Substitutions at the interface between a nanobody and a Planctomycetota protein

The starting design was a 115-residue nanobody modelled against a 3-keto-disaccharide hydrolase domain-containing protein from Planctomycetota. It lay across several strands and adjoining loops of the target, with all three complementarity-determining regions (CDRs) in contact. All structures were computed, and their implications for binding are predictions that no experiment has checked.

Target sequence: MLRCILLAILATMGSSCLQAGETRTWEGKWNNRKYNTTGPLKCVASSDDSGKWKATFTGLFKGDPFKYEATFQSKPMGKQLNLSGDAVIRGHQYQWTGSMKGNMLNGKYKSNIGYFGAFVLKEKK

Starting nanobody: QLQLVESGGGLVQAGGSMRLSCAASRNFDDFATGWHRQAPGKQRELVAKIFEDSTRYADSVKGRFTISRDNTKNTVYLQMNSLKVEDTAVYYCAAEEFMSSIEYWGQGTQVTVSS

In silico complex, binder last:
Amino acid sequence: MLRCILLAILATMGSSCLQAGETRTWEGKWNNRKYNTTGPLKCVASSDDSGKWKATFTGLFKGDPFKYEATFQSKPMGKQLNLSGDAVIRGHQYQWTGSMKGNMLNGKYKSNIGYFGAFVLKEKK
Amino acid sequence: QLQLVESGGGLVQAGGSMRLSCAASRNFDDFATGWHRQAPGKQRELVAKIFEDSTRYADSVKGRFTISRDNTKNTVYLQMNSLKVEDTAVYYCAAEEFMSSIEYWGQGTQVTVSS
Repeated sequence: MLRCILLAILATMGSSCLQAGETRTWEGKWNNRKYNTTGPLKCVASSDDSGKWKATFTGLFKGDPFKYEATFQSKPMGKQLNLSGDAVIRGHQYQWTGSMKGNMLNGKYKSNIGYFGAFVLKEKK
Repeated sequence: QLQLVESGGGLVQAGGSMRLSCAASRNFDDFATGWHRQAPGKQRELVAKIFEDSTRYADSVKGRFTISRDNTKNTVYLQMNSLKVEDTAVYYCAAEEFMSSIEYWGQGTQVTVSS
């Protein structure tokens, strides 16, 4: 989110600046299929005009909170966005692909330490 | 594989203080670490956990015990103040690898609080 004031001065009466910086929240679960473990996960993210997203992921591992920052890229594909991203979590490389369709944010990931699995998140208002 | 070695236990009078140490055989940044205890005839219970900047405590020790971690020494500490006879137990260090089912446990150290 940057500036609504300039757009309003230029005679657009819409709320178009809400698109840049609109923050969205999804909640659900992560899993690690290497060890058959799972836990809650939340994503809070916003996108820019180029389809780049900045996100904060928070979750629980056996009751202990964890948090990491990530970016990902989106590409339109019909009625959904196809996603790809990378993250470094505790010094380890993670790669993932996924989708945003309707109110769902789903991803599949793998890491350089052999973890692989998914996250399935549903948008919250 | 991760090895955990506790030290610092022993006998202390009620109201006293004691610090336990748990040394890991290698870097443990990927682990949630903590202390559990088991009194005679009781189930093992969580005392304190630390992961990143987050700490959690059993209600019975809040305000009296402090967990901390020094990643440069691969060591986790439990500072125990205002000790009570009820704190008498074998204290175990544990480490749980992030997002996995892998756990490592130390051999335990006895803490005895006399009245």

Residues are numbered sequentially along each chain, not by an antibody scheme. In CDR3, binder F98 rested against target F61, F66 and R90, binder M99 against target W30 and Y115, and binder S100 and I102 against target Y35. Binder E96 and E103 formed salt bridges with target K62. In CDR2, binder K49 and R56 paired with target D64, and binder E52 with target R90. In CDR1, binder D30 hydrogen-bonded to target H92. Each variant was compared with the parent sequence, meaning the best design at that point, and all substitutions refer to the binder.

With S100→A in CDR3, the modelled interface deteriorated. Alanine still lay against target Y35, but binder E96 lost its contact with target F61. Removing the serine hydroxyl may have shifted the loop, and the substitution was not kept.

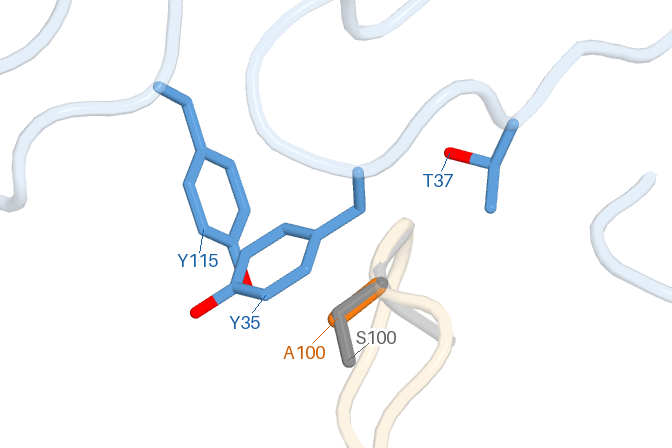
S100→A near target Y35, T37 and Y115, with the old side chain in gray, the new one in orange and target residues in blue. Here and below, any dashes link polar atoms that lie close in one sampled model; a bond that most other predictions lack is treated as absent in the text.

S100→E made the nanobody far less likely to bind, by the model. The variant could not be placed reliably on the target, so there were no new contacts to examine. A longer, negatively charged side chain may be poorly tolerated beside the ring of target Y35. Serine was retained.

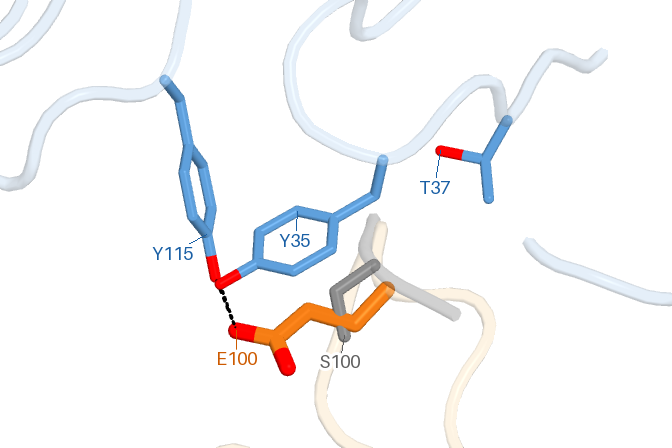
S100→E beside target Y35, T37 and Y115.

E52→D in CDR2 improved the modelled interface. Glutamate had both packed against target R90 and formed a salt bridge with it, whereas aspartate, one methylene shorter, kept only the salt bridge. The shorter acid may hold the same charge pair with less flexibility or crowding. This variant became the parent sequence.

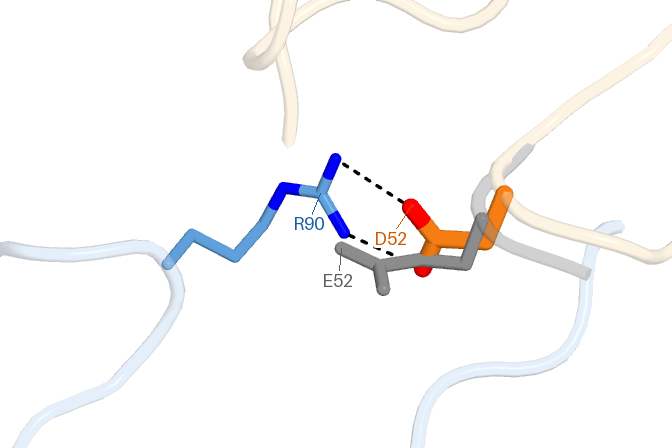
E52→D with target R90.

The variant D29→Q/S54→D/R56→K/S101→R was much less likely to bind, by the model, and was discarded. It had no dependable binding orientation. In the parent sequence, binder R56 had engaged the backbone of target K62, lain against target G63 and paired with target D64. Lysine keeps the charge but lacks arginine's broad hydrogen-bonding group, and a new acid beside target P65 might be repelled by target D64. Neither explanation could be separated from the other changes.

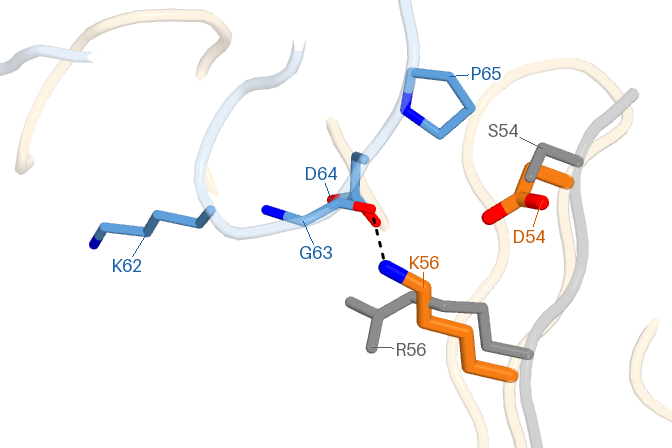
R56→K and S54→D along target K62, G63, D64 and P65.

With D30→W/F51→Y/F98→M/I102→Y, the modelled interface deteriorated sharply, and no convincing complex emerged. Binder D30 had provided a salt bridge to target R90 and a hydrogen bond to target H92, while the ring of binder F98 had nestled among target F61, F66, I89 and R90. Losing both the charge and the ring was a plausible cause, although the two new tyrosines could also have contributed. The parent sequence stood.

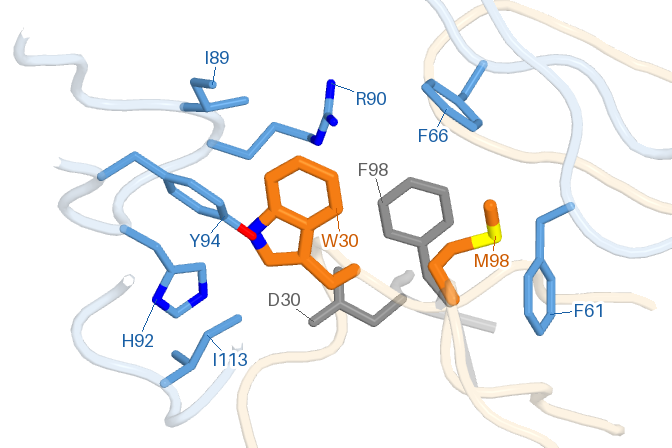
F98→M and D30→W with target F61, F66, I89, R90 and H92.

F28→I/D52→E/S100→G left the nanobody far less likely to bind, by the model, with no reliable placement, and was not adopted. Glutamate at binder position 52 had been compatible with a complex in the starting design, so its return was unlikely to be the whole cause. Glycine may have loosened CDR3 beside target Y35, and binder F28, which made no consistent target contact, may have supported the shape of CDR1.

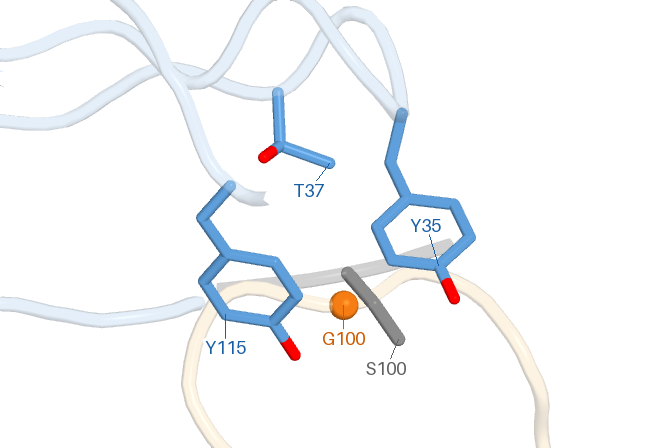
S100→G near target Y35, T37 and Y115.

The single substitution S100→K caused the modelled interface to deteriorate. Lysine kept the contact with target Y35 and also reached target Y115. However, hydrogen bonds from binder D30 to target H92 and from the binder M99 backbone to target N32 disappeared, as did the contact between binder E96 and target F61. The local gain apparently came at a cost elsewhere, and the parent sequence was unchanged.

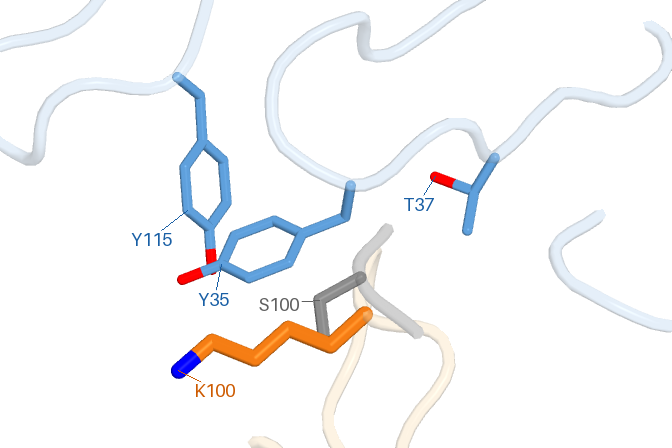
S100→K with target Y35, T37 and Y115.

A32→S/E96→R/E97→R made the nanobody more likely to bind, by the model. Binder S32 formed a hydrogen bond with target D64, which alanine had only grazed. Replacing binder E96 removed a negative charge close to that same aspartate, and the new arginine lay against target F61 and K62. Binder R97 made only glancing contacts.

The exchange had costs. Target K62 lost its salt bridges with binder E96 and E103 and now faced a positive charge. Binder D30 and M99 lost hydrogen bonds to target H92 and N32, respectively, while gaining packing against target R90 and N32. Better complementarity around target D64 may have outweighed the losses, though no substitution was tested alone. All three entered the parent sequence.

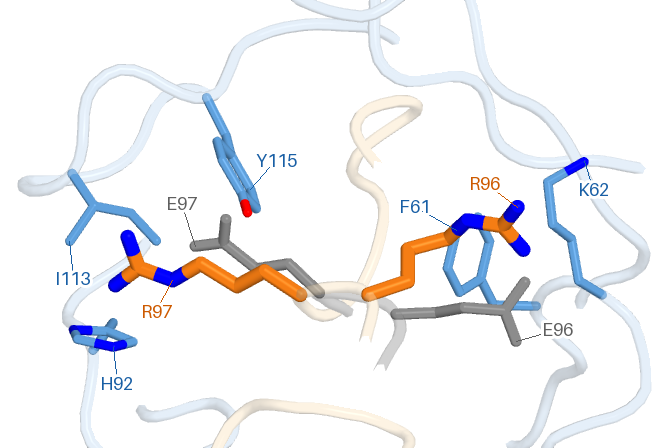
E96→R and E97→R with target F61, K62, H92, I113 and Y115.

With F28→I/R97→E/M99→E/S101→P, the modelled interface deteriorated greatly. Binder E99 occupied methionine's place against target W30, N32 and Y115 and added a hydrogen bond to target N32. That bond probably could not repay the cost of removing water from a carboxylate between aromatic rings. Binder R56 also lost its salt bridge with target D64, and binder D29 and D30 each lost an interaction with target R90. The variant was set aside.

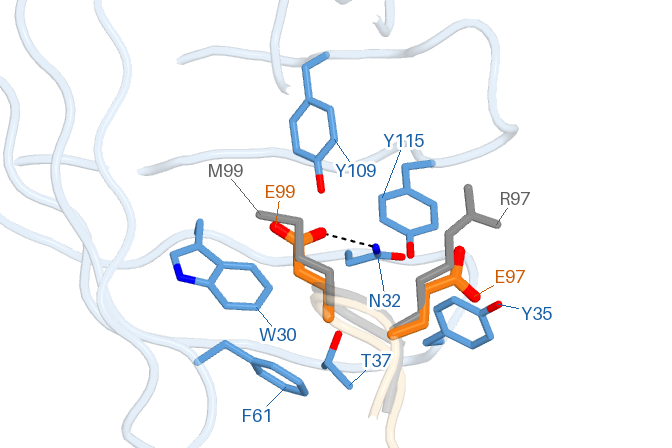
M99→E and R97→E with target W30, N32, Y35, F61 and Y115.

D29→I/T55→I/S101→P left the modelled interface about as favorable as before. Proline settled against target Y35, which serine had only brushed, while binder position 29 lost its backbone hydrogen bond to target R90 and position 55 still made no lasting contact. Binder D30 gained contact with target H92, and binder D52 bonded to the backbone of target K67. Packing was lost between binder F51 and target D64 and between binder R56 and target G63. Gains and losses seemed to cancel, and the parent sequence was kept.

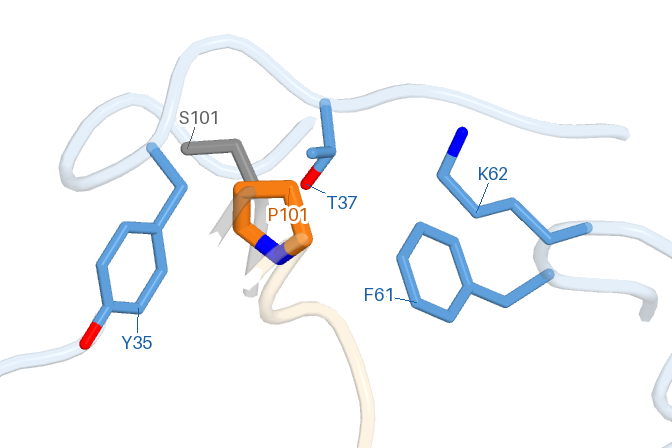
S101→P near target Y35, T37, F61 and K62.

By the model, S32→D/S54→F/R97→M was far less likely to bind. It gave no trustworthy complex and was dropped. Aspartate replaced a serine that had hydrogen-bonded to target D64, probably setting two negative charges against each other. Phenylalanine may also have crowded target P65, and the role of the lost charge at binder position 97 was unresolved.

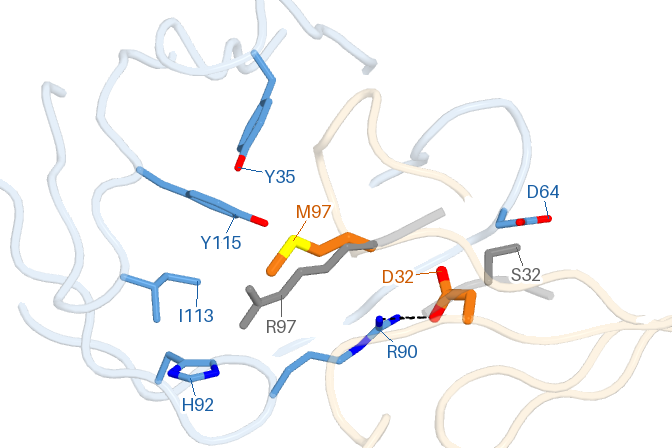
R97→M and S32→D with target D64, R90, H92, I113 and Y115.

After S100→I, the modelled interface deteriorated. Isoleucine still touched target Y35, binder R96 gained bonds to target D64 and the target K62 backbone, and binder M99 reached target F66. In exchange, the binder F98 backbone lost its hydrogen bond to target Y115, binder R56 its salt bridge to target D64, and binder D30 its packing against target R90. The branched side chain may have displaced CDR3, and it was not retained.

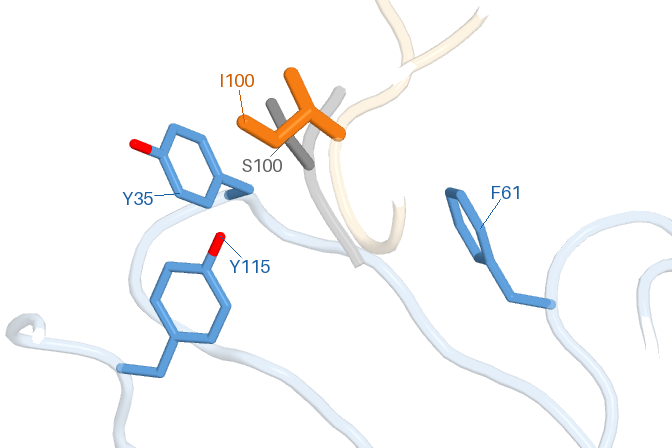
S100→I beside target Y35, F61 and Y115.

D52→K/S54→T/M99→V made binding much less likely, by the model, and was rejected. No well-defined complex was obtained. Lysine reversed the charge that had paired with target R90, presumably turning attraction into repulsion. Valine, shorter than methionine and branched near the backbone, might also have failed to reach target W30 and Y115.

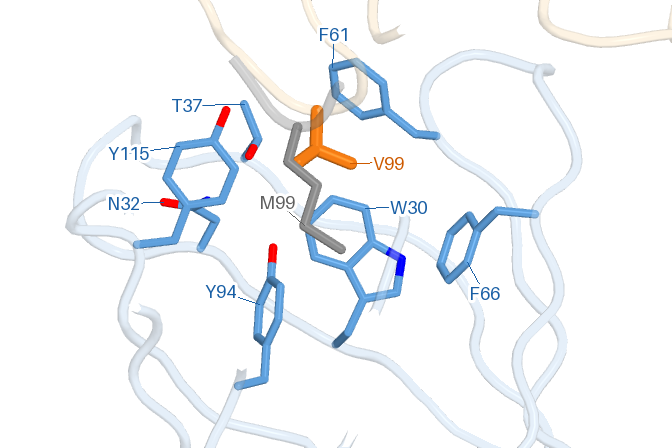
M99→V, overlaid on the earlier design's pose, with target W30, N32, T37, F66 and Y115.

With D52→T/S54→T/S101→R/I102→L, the modelled interface deteriorated markedly. Binder T54 and L102 preserved the contacts with target P65 and Y35, respectively, and binder R101 added hydrogen bonds to the backbone of target Y35 and N36. Target R90, however, lost its salt bridges with both binder D52 and D30 and now lay near the positive charge of binder R69. This loss of charge pairing was the likeliest explanation, and the parent sequence remained in place.

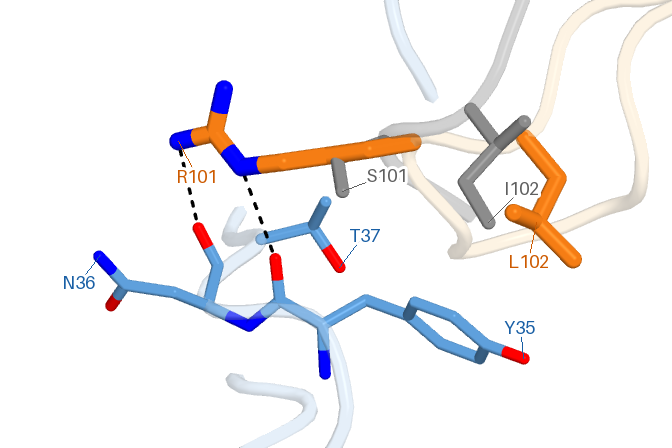
S101→R and I102→L with target Y35, N36 and T37.

The variant D29→N/F98→Y/M99→I was far less likely to bind, by the model. It could not be positioned with confidence and was not carried forward. Tyrosine added a hydroxyl where phenylalanine had fitted against target F61 and F66, and isoleucine introduced branching where methionine had extended toward target W30. Either might disturb a close fit, although a contribution from binder position 29, whose backbone had bonded to target R90, could not be excluded.

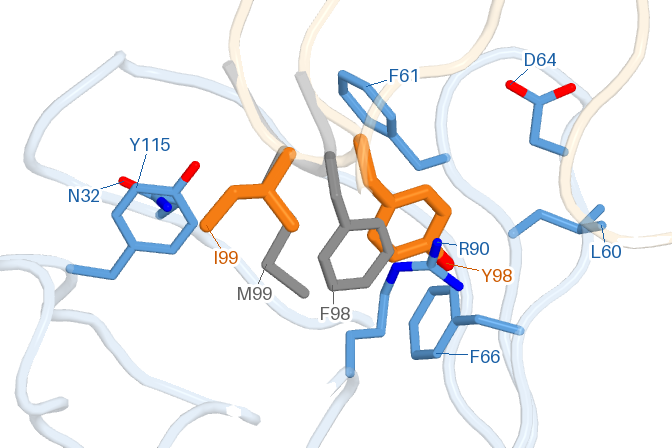
M99→I and F98→Y, overlaid on the earlier design's pose, with target N32, F61, F66, R90 and Y115.

D29→I/T33→V/S100→K/S101→P improved the modelled interface and became the parent sequence. Binder K100 lay against target Y35, and binder P101 against target Y35 and T37. Binder I29 only grazed target R90, and binder V33 made no consistent contact. Elsewhere, binder D30 and K49 gained packing against target H92 and D64, respectively, and binder D52 bonded to the target K67 backbone. Binder R56 lost contact with target G63, as did binder I102 with target Y35.

S100→K had been unfavorable alone in an earlier parent sequence, and D29→I and S101→P had belonged to a neutral variant. Proline may have stiffened CDR3 in a shape that accommodated lysine, but the contacts did not establish which substitution produced the gain.

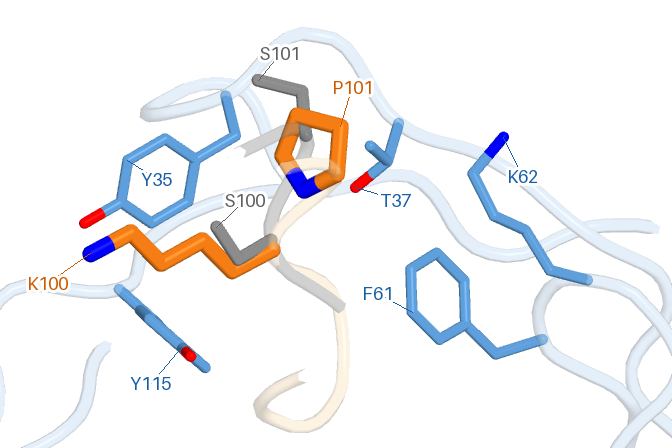
S100→K and S101→P with target Y35, T37, F61, K62 and Y115.

This last variant was the best overall and was far more likely to bind than the starting design, by the model. It had a confidently predicted interface and carried D29→I/A32→S/T33→V/E52→D/E96→R/E97→R/S100→K/S101→P.

Final nanobody: QLQLVESGGGLVQAGGSMRLSCAASRNFIDFSVGWHRQAPGKQRELVAKIFDDSTRYADSVKGRFTISRDNTKNTVYLQMNSLKVEDTAVYYCAARRFMKPIEYWGQGTQVTVSS

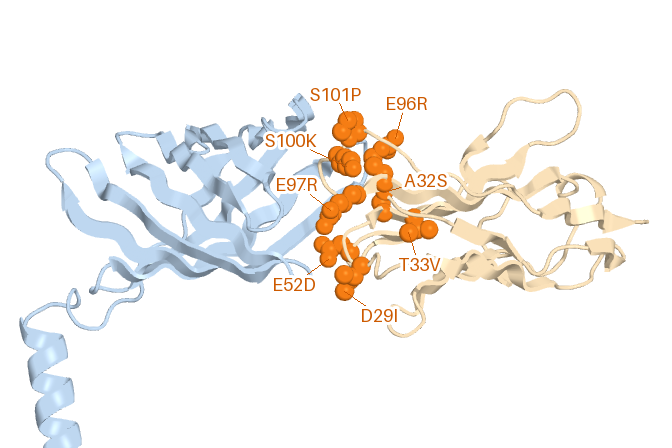
The final complex, with the target in pale blue, the binder in pale orange and side chains that differ from the starting design as orange spheres.

The predictions favored a hydrophobic center in CDR3, with binder F98 against target F61, F66 and R90, and the flexible, unbranched binder M99 against target W30, N32 and Y115. Their backbones also hydrogen-bonded to target Y115 and T37, respectively. Every variant that altered either residue fared much worse, although each carried other substitutions too.

Around this center, the predictions favored matching the target's charges. Target R90 was best served by acids at binder positions 30 and 52, with aspartate preferred over glutamate at 52. Target D64 was best served by a hydrogen-bond donor at binder position 32 and the positive charges of binder K49 and R56, with arginine in place of the nearby acid at binder position 96. Target Y35 accommodated binder K100 together with P101, whereas every isolated replacement of binder S100 was unfavorable. The predictions argued against acids near target D64 or at binder positions 99 and 100, against positive charge facing target R90, and against adding peripheral contacts at the expense of the salt bridges to target R90 and D64.